User: The target is a DUF3168 domain-containing protein from Eubacteriales. An antibody Fv covers one face of it: a helix studded with positive charges, the loop that follows, and a neighbouring strand. Here are the sequences, numbered straight along each chain.
Target: MDNQINDLIKRLRLSSTLGGIKFALAYPYSRRPCTLSSRVAVIVPESMELESIGVDCLDYAGKAAIGINLFSPYRLGSPSAFDTMQKIVEQAITPMVTKIYVSPLETDESTECYRLKAVLTFDVDLSKEEENE
Starting VH and VL: VH: EVQLVQSGAEVKKPGESLKISCKASGYRLSYYWRGWVRQMPGKGLEWMGIIGDDDTLIRYSPSFQGQVTISADKSISTAYLQWSSLKASDTAMYYCARATLLSFAMDYWGQGTLVTVSS VL: DIQMTQSPSSLSASVGDRVTITCQASQDTSGFLNWYQQKPGKAPKLLIYDADSLETGVPSRFSGSGSGTDFTLTISSLQPEDIATYYCQQDNSRPPFTFGQGTKVEIK

Here is the predicted structure of the unmutated complex.
């Protein structure tokens, strides 16, 4: 999970279309200021559903999800929030991603931001993973 | 402990090639970037470019695009800075630094490699 | 590209003085600004990241402030070991992550 999140952040940070967005992790480096001066995308693990693929063996496979939580200040307007999320999703798509869900727009009074959430689902097979660090 | 160990000082002539190295240890490469920074004698710091843990993600400053090659060998945790044909104006100190994933802050620096190019 | 301009280019101050260095960006950096200290003959050292966050092991007399295009590094009480050149760096926009030209601090 961490490798997928780190690779996603690296791709987003080098994107020509996504300047001016601060990225954060849920733990331990996540920051949630009360009032935001810039757009922030918090990237977190969301879920993992695994099933055994063998009798009494330790082989597991299934689905995992990464969440991208965009906070976009009210002063930038709600169209900017949608445009930003669309660009994030476009950079996040890889052959491993099997499903993308984007939430309805919400407001967050504590940060004075619009919120959008994308959930990216991808296949995992722990029995075939060689780089576990 | 985090370390970035650079190759030793070089004295070269114009037109020669050169490849200098930066070996990282004490941390997991996937959580960071490595960057190269030039400092000409008596001058300030110049950001040259950045690389991930291998050659898949590289970005150059426009001033250095086409002038140098940045590369990495993940198997030995080593990043490289390379010239195909050195110029006298390449005389400088070259620093390798680790950049944080989220803010690109360069929190650990190598000792520097002095490159001197003279006729 | 975002250009970074530091002021002053050099200064002299007495031990115990409050020292202020400013950094101005050509475009809004959204608070993505780092400060470095470089002592003569040494590699740079990170002091401040994200405009106002103090790096581990850096003395509390150093502080950063500012947002948008205007940023300040403050040394509340200058010490002899603070003789160095100080650089700002923006890292908000796409590469390049440009440095300011530096500010040399000396003791009177």
């Amino acid at each position: 999970m961490d490798n997928q999140i780190n690779d996603l952040i690296k791709r987003l940070r080098l994107s020509s279309t996504l300047g001016g967005i601060k990225f954060a992790l849920a733990y331990p480096y996540s920051r949630r200021p009360c009032t935001l001066s810039s757009r922030v995308a918090v990237i977190v693990p969301e879920s993992m559903e695994l099933e055994s693929i063998g009798v009494d063996c330790l082989d597991y496979a299934g689905k995992a999800a990464i969440g991208i939580n965009l906070f976009s200040p009210y002063r930038l307007g709600s169209p900017s929030a949608f445009d930003t999320m669309q660009k994030i999703v476009e950079q996040a798509i890889t052959p491993m991603v099997t499903k993308i869900y984007v939430s309805p727009l919400e407001t967050d009074e504590s940060t004075e931001c619009y919120r959008l959430k994308a959930v990216l689902t991808f296949d995992v097979d722990l029995s075939k993973e060689e780089e576990n660090e | 402990e985090v370390q970035l160990v650079q190759s030793g000082a070089e004295v070269k002539k114009p037109g020669e090639s050169l490849k200098i190295s930066c070996k990282a240890s004490g941390y997991r490469l996937s959580y960071y970037w490595r960057g190269w920074v030039r400092q000409m004698p008596g001058k300030g710091l110049e950001w040259m470019g950045i690389i991930g843990d291998d050659d898949t993600l590289i970005r150059y400053s426009p001033s250095f695009q086409g002038q140098v090659t940045i590369s990495a060998d993940k198997s030995i945790s080593t990043a490289y800075l390379q010239w195909s044909s050195l110029k006298a104006s390449d005389t400088a100190m070259y620093y390798c630094a680790r950049a944080t994933l989220l803010s690109f802050a360069m929190d650990y620096w190598g000792q520097g490699t002095l490159v001197t190019v003279s006729s | 590209d975002i250009q970074m301009t530091q002021s002053p280019s050099s200064l002299s101050a007495s031990v115990g003085d409050r020292v202020t260095i400013t950094c101005q960006a050509s475009q809004d950096t959204s608070g993505f600004l780092n400060w470095y200290q470089q002592k003569p003959g040494k590699a740079p050292k990170l002091l401040i990241y994200d405009a106002d966050s103090l790096e581990t092991g850096v003395p509390s007399r150093f502080s950063g402030s500012g947002s948008g295009t205007d940023f300040t590094l403050t040394i509340s009480s200058l010490q002899p070991e603070d003789i160095a050149t100080y650089y700002c760096q923006q890292d908000n926009s796409r590469p390049p992550f440009t440095f300011g030209q530096g500010t040399k601090v000396e003791i009177k």
What does each chain hold at the start?

Expert: Every structure and every verdict on binding here is computed; none has been measured. In the starting model, VH lies along the helix. Y31 hydrogen-bonds to target D2, W33 and L57 pack on target K10 and L14, and L101 and L102 fill the greasy ground around target I9, F23 and A24. F104 packs on target R13. VL takes the loop and strand: F32 packs on target I21 and K22, N92 reaches G20, and R94 reaches S16. This is the first baseline.

User: The first round makes one VL change, D91T. What happens?

Expert: Predicted affinity increases, so T91 joins the baseline. Residue 91 sits in CDR-L3, and its backbone hydrogen bond to target R13 survives the change. Nearby, VH F104 gains packing on target L14 and VL F32 on R13, while VL N92 and R94 lose their hydrogen bonds to the loop. With gains and losses on both sides, the contacts don't clearly explain the result.

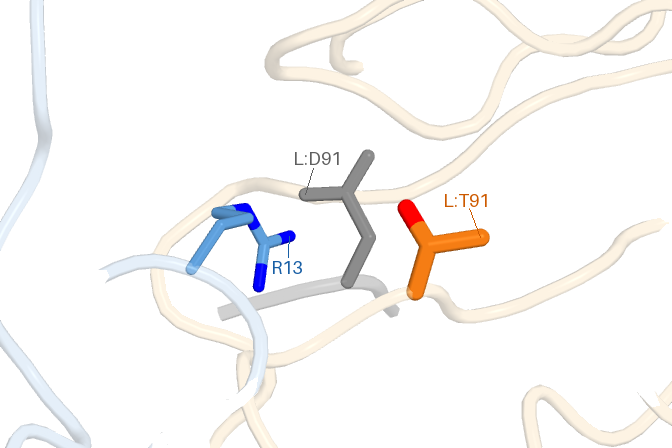
D91T in VL beside target R13, with the old side chain gray, the new one orange and the target blue. In every panel, a dashed line is a polar contact in that particular model; the discussion ignores those that don't recur across predictions.

User: Now S103T in VH, in CDR-H3. Does it matter?

Expert: Predicted binding is unchanged, and the baseline keeps S103. The serine has no lasting contact with the target, and T103 only grazes target R13. Threonine is just slightly larger than serine, which probably leaves it too little reach to matter here.

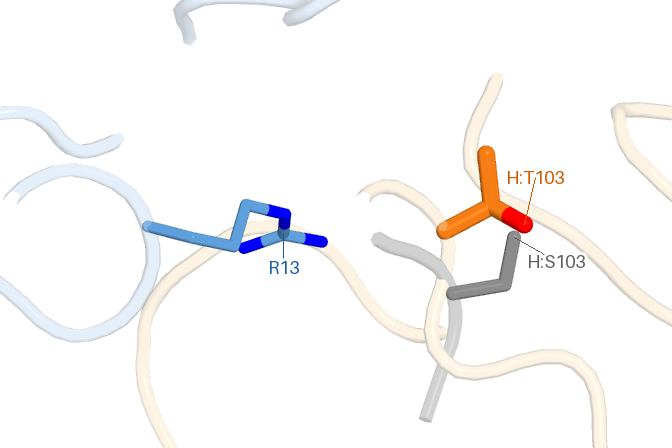
S103T in VH, near target R13.

User: The next round combines Y31Q in VH with F32M and P95V in VL.

Expert: The set is neither a better nor a poorer predicted binder, so none of it is kept. Q31 loses the hydrogen bond to target D2 and most of the packing on N6. M32 touches target R13, I21 and K22 only lightly, where F32 packed on R13 and K22. V95 gives up a faint contact with L14. The contacts look weaker, yet the prediction holds level, and they don't say why.

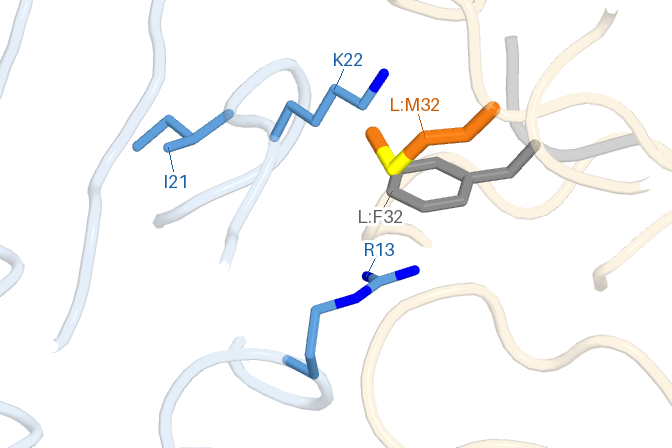
F32M in VL, facing target R13, I21 and K22.

User: What about W33F, L57H and F104V, all in VH?

Expert: Together they are predicted to stabilize the complex, and all three enter the baseline. F33 still packs on target K10 and L14 and adds R13. H57 keeps its packing on K10 and R11, drops L14, and gains a hydrogen bond to target D7. V104 merely brushes R13, where F104 packed on both R13 and L14. One likely help is that histidine is polar and can bond to an aspartate, as leucine cannot, but the round doesn't separate the three changes.

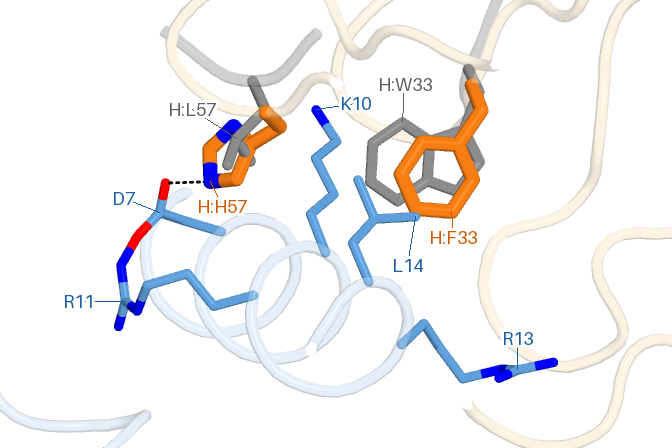
W33F and L57H in VH, with target D7, K10, R11, R13 and L14.

User: On that baseline, I58K in VH comes alone.

Expert: Predicted affinity neither increases nor decreases, and I58 stays. Both side chains touch target L14 only lightly. The lysine brings a charge but finds no partner for it in the model, which fits the flat result.

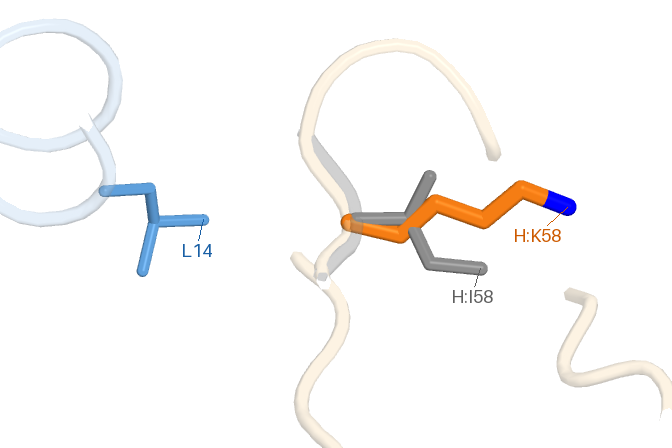
I58K in VH, close to target L14.

User: Then four VH changes at once: R28Y, Y32F, I50L and L101F.

Expert: This is a much poorer predicted binder, and the baseline stands. Before the change, L101 packs on target N6, I9 and K10, I50 packs on L14, R28 packs on E133, and Y32 lightly touches K10. Afterwards the model can't settle on how the two proteins fit together, so there are no new contacts to compare. Phenylalanine is bulkier than leucine and may crowd position 101, though any of the four could be to blame.

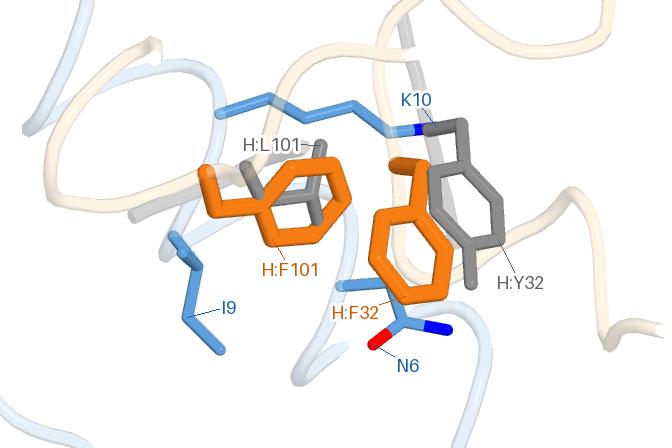
Y32F and L101F in VH, by target N6, I9 and K10.

User: The next round pairs L29T and I58K in VH with F32D and R94A in VL.

Expert: Predicted binding is improved, and all four changes are carried forward. F32 packed on target I21 and K22; D32 instead forms a salt bridge with K22, and VL D50 gains one too. VL S93 now packs on target F23. A94 makes only light contact with the loop where R94 packed on S16, T29 loses a faint touch on K10, and K58 sits much as I58 did. Negative charge beside a lysine is a plausible reason for the gain, but the four changes aren't separated.

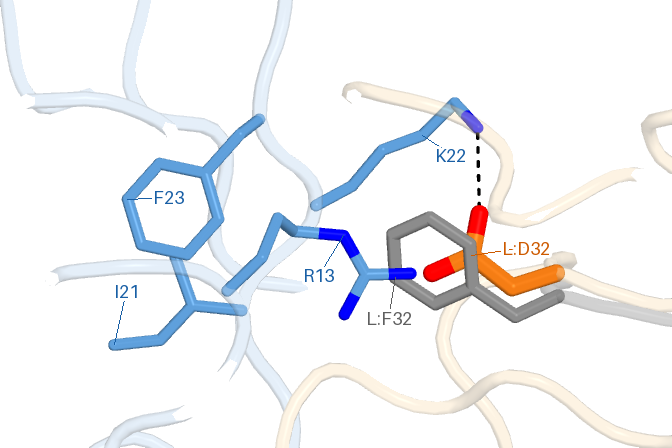
F32D in VL, with target R13, I21, K22 and F23.

User: Now L101V, L102V and V104W in VH, with N92S in VL.

Expert: The set is predicted to destabilize the complex severely, so it is dropped. In the baseline, L101 packs on target N6, I9 and K10, and L102 on I9, F23, A24 and L25. V104 brushes R13, and VL N92 hydrogen-bonds to the backbone of G20. The changed design has no trustworthy placement on the target. Valine is smaller than leucine and may underfill the greasy patch, but the blame is shared.

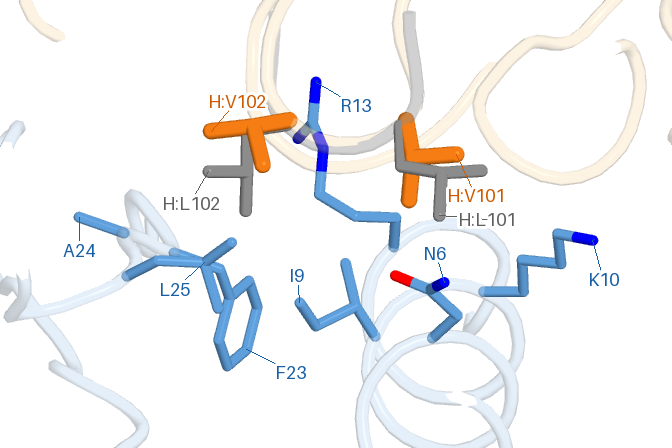
L101V and L102V in VH, over target N6, I9, K10, R13, F23, A24 and L25.

User: And I50R, K58F and L102I, all in VH?

Expert: Predicted affinity decreases sharply, and the baseline is untouched. I50 had packed on target L14, K58 had touched it lightly, and L102 had filled the patch around F23. Once more the model loses a reliable arrangement. Arginine puts a charge where a greasy side chain met a leucine, a likely but unproven cause.

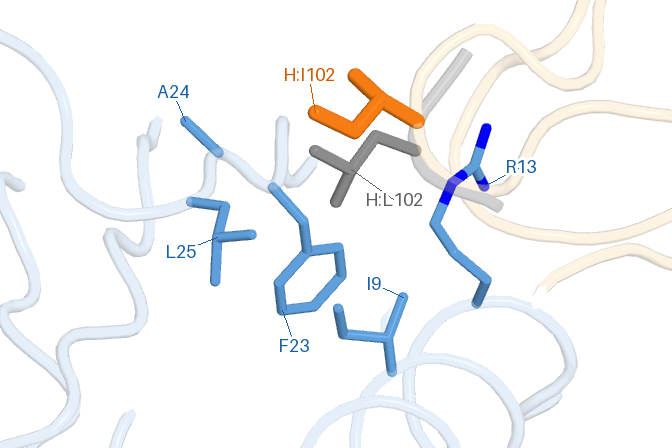
L102I in VH, laid onto the earlier design's pose, with target I9, R13, F23, A24 and L25.

User: A single VL change follows: S30Y, in CDR-L1.

Expert: Predicted binding is unchanged, so S30 remains. The serine lightly touches target G20, I21, K22 and S38. Y30 packs more firmly, but on G20 and S38 alone. The larger aromatic ring gains surface on two residues and gives up two faint contacts, perhaps an even trade.

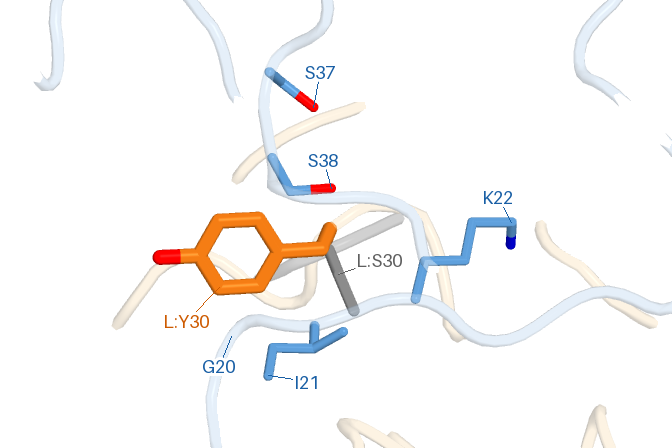
S30Y in VL, near target G20, I21, K22, S37 and S38.

User: What do S30Y, Y31H and I50W in VH do alongside F97E in VL?

Expert: They make a poorer predicted binder, and none is kept. VH Y30 gains much, with packing on target N3, N6, D7 and N132 and hydrogen bonds to N3 and D7. But H31 loses the bond to D2, H57 loses its bond to D7, and E97 no longer packs on L14 as F97 did. W50 still packs on L14. A charged glutamate suits a greasy leucine poorly, which may outweigh the gains.

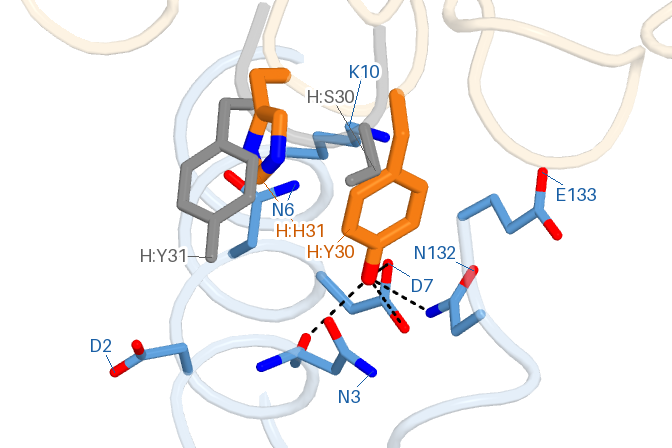
S30Y and Y31H in VH, around target D2, N3, N6, D7, K10, N132 and E133.

User: Next come R59T, L101I and L102V in VH, plus F97S in VL.

Expert: Predicted binding is far reduced, and the baseline holds. I101 keeps the contacts of L101, and V102 loses only target A24. The clearer losses are at target L14: T59 gives up packing and a hydrogen bond to its backbone, and S97 gives up the packing of F97. Serine is small and polar, so it can't replace that aromatic surface, though the round can't say which change costs most.

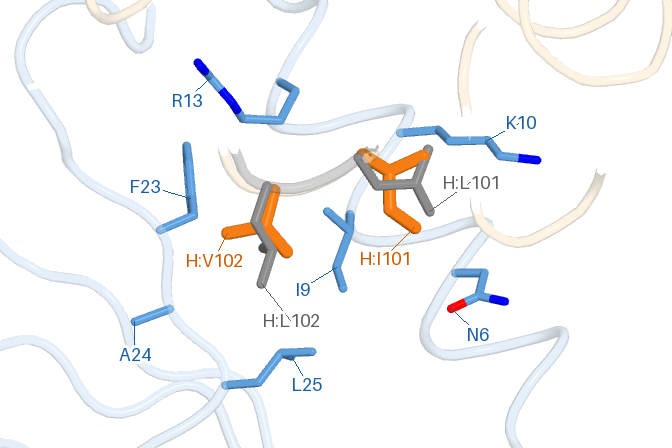
L101I and L102V in VH, against target N6, I9, K10, R13, F23, A24 and L25.

User: Then S30D and L101E in VH, with F97Y in VL.

Expert: The trio is predicted to destabilize the complex, so the baseline stays. E101 forms a salt bridge with target K10 and still packs on N6 and I9, but VH D53 loses its own salt bridge with K10. Y97 keeps its packing on L14 and adds hydrogen bonds to R13, while D30 keeps the backbone bond to K10. A charged side chain beside greasy I9 is a possible cost.

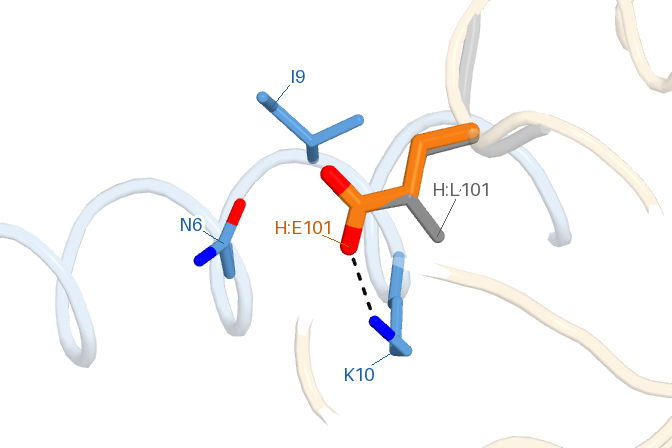
L101E in VH, with target N6, I9 and K10.

User: How about V104Y in VH with D32S and F97D in VL?

Expert: Predicted affinity decreases, and all three are set aside. Y104 gains packing on target R13 and a hydrogen bond to its backbone. On the VL side, S32 has no charge to pair with target K22, D50 loses its salt bridge there as well, and D97 drops the packing on L14. Those losses plausibly outweigh the gain.

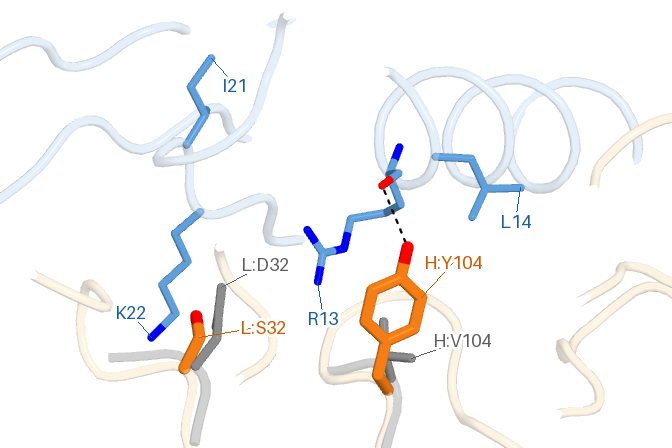
V104Y in VH and D32S in VL, beside target R13, L14, I21 and K22.

User: Now F33I, D53E and L102Y in VH, joined by S93V in VL.

Expert: This is a far poorer predicted binder, and the baseline is unchanged. I33 keeps only target K10, losing R13 and L14. E53 loses the salt bridge D53 made with K10, even though the charge is the same. Y102 keeps every contact of L102. V93 loses hydrogen bonds to L18 and I21, since valine's side chain can't make them, along with the backbone bond to R13. Several losses coincide, so none can be singled out.

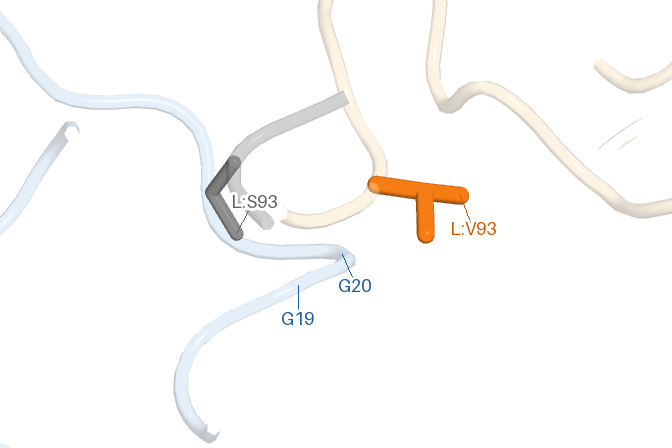
S93V in VL near target G19 and G20, with the old binder laid onto the new pose.

User: Next, three VL changes together: T29V, S30Y and P95S.

Expert: They are predicted to stabilize the complex, and all three join the baseline. Y30 again packs on target G20 and S38. T91 and S93 gain hydrogen bonds to R13, while S95 gives up packing on L14, N92 its bond to G20, and VH R59 its contacts with L14. V29 touches nothing, as T29 did. The added polar contacts with R13 may help. S30Y made no difference alone on an earlier baseline, so the gain can't be pinned on it.

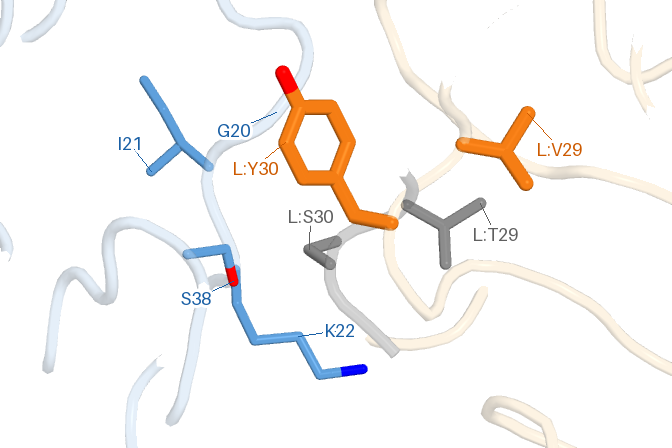
T29V and S30Y in VL, by target G20, I21, K22 and S38.

User: Which design stands at the end, and what does it carry?

Expert: The last baseline is the best, and a far better predicted binder than the start. VH carries L29T, W33F, L57H, I58K and F104V; VL carries T29V, S30Y, F32D, D91T, R94A and P95S.
Final VH and VL: VH: EVQLVQSGAEVKKPGESLKISCKASGYRTSYYFRGWVRQMPGKGLEWMGIIGDDDTHKRYSPSFQGQVTISADKSISTAYLQWSSLKASDTAMYYCARATLLSVAMDYWGQGTLVTVSS VL: DIQMTQSPSSLSASVGDRVTITCQASQDVYGDLNWYQQKPGKAPKLLIYDADSLETGVPSRFSGSGSGTDFTLTISSLQPEDIATYYCQQTNSASPFTFGQGTKVEIK

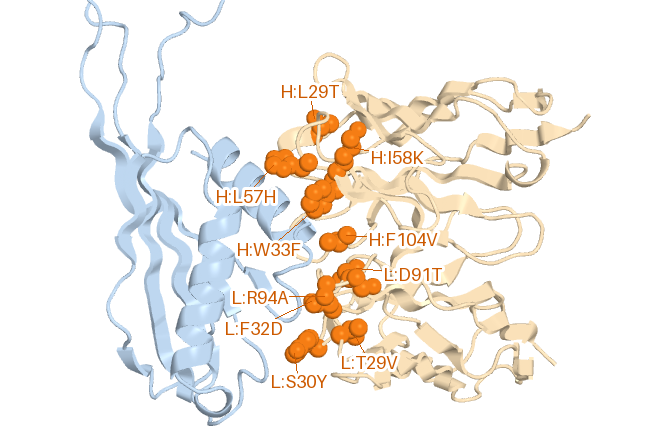
The whole final complex, target pale blue and binder pale orange, with the side chains that differ from the start as orange spheres.

User: So what does this target want from a binder?

Expert: The predictions favor a greasy core ringed by well-placed polar and negative groups. In VH, L101 and L102 serve target I9 and F23. Every set that replaced either one did worse, even when the contacts survived, so leucine is the safer choice at both. F33 and I50 suit L14, and VL F97 packs there too. Each set that changed F97 fell, including the one with tyrosine, though other changes always came along.

Around that core, negative charge suits the target's lysines: VH D53 pairs with K10, and VL D50 with K22. VL D32 arrived in a winning set and was lost in a losing one, which supports it without proving it. Small polar T91 and S93 suit R13; T91 is the one improvement seen in isolation. VH H57 and VL Y30 are reasonable, but their own shares are unknown.

The predictions advise against charge at VH 50 or VL 97, and against assuming that an extra contact means tighter binding: several sets gained bonds and still scored worse. VH 58 and 103 sit at the margin, where single changes made no difference.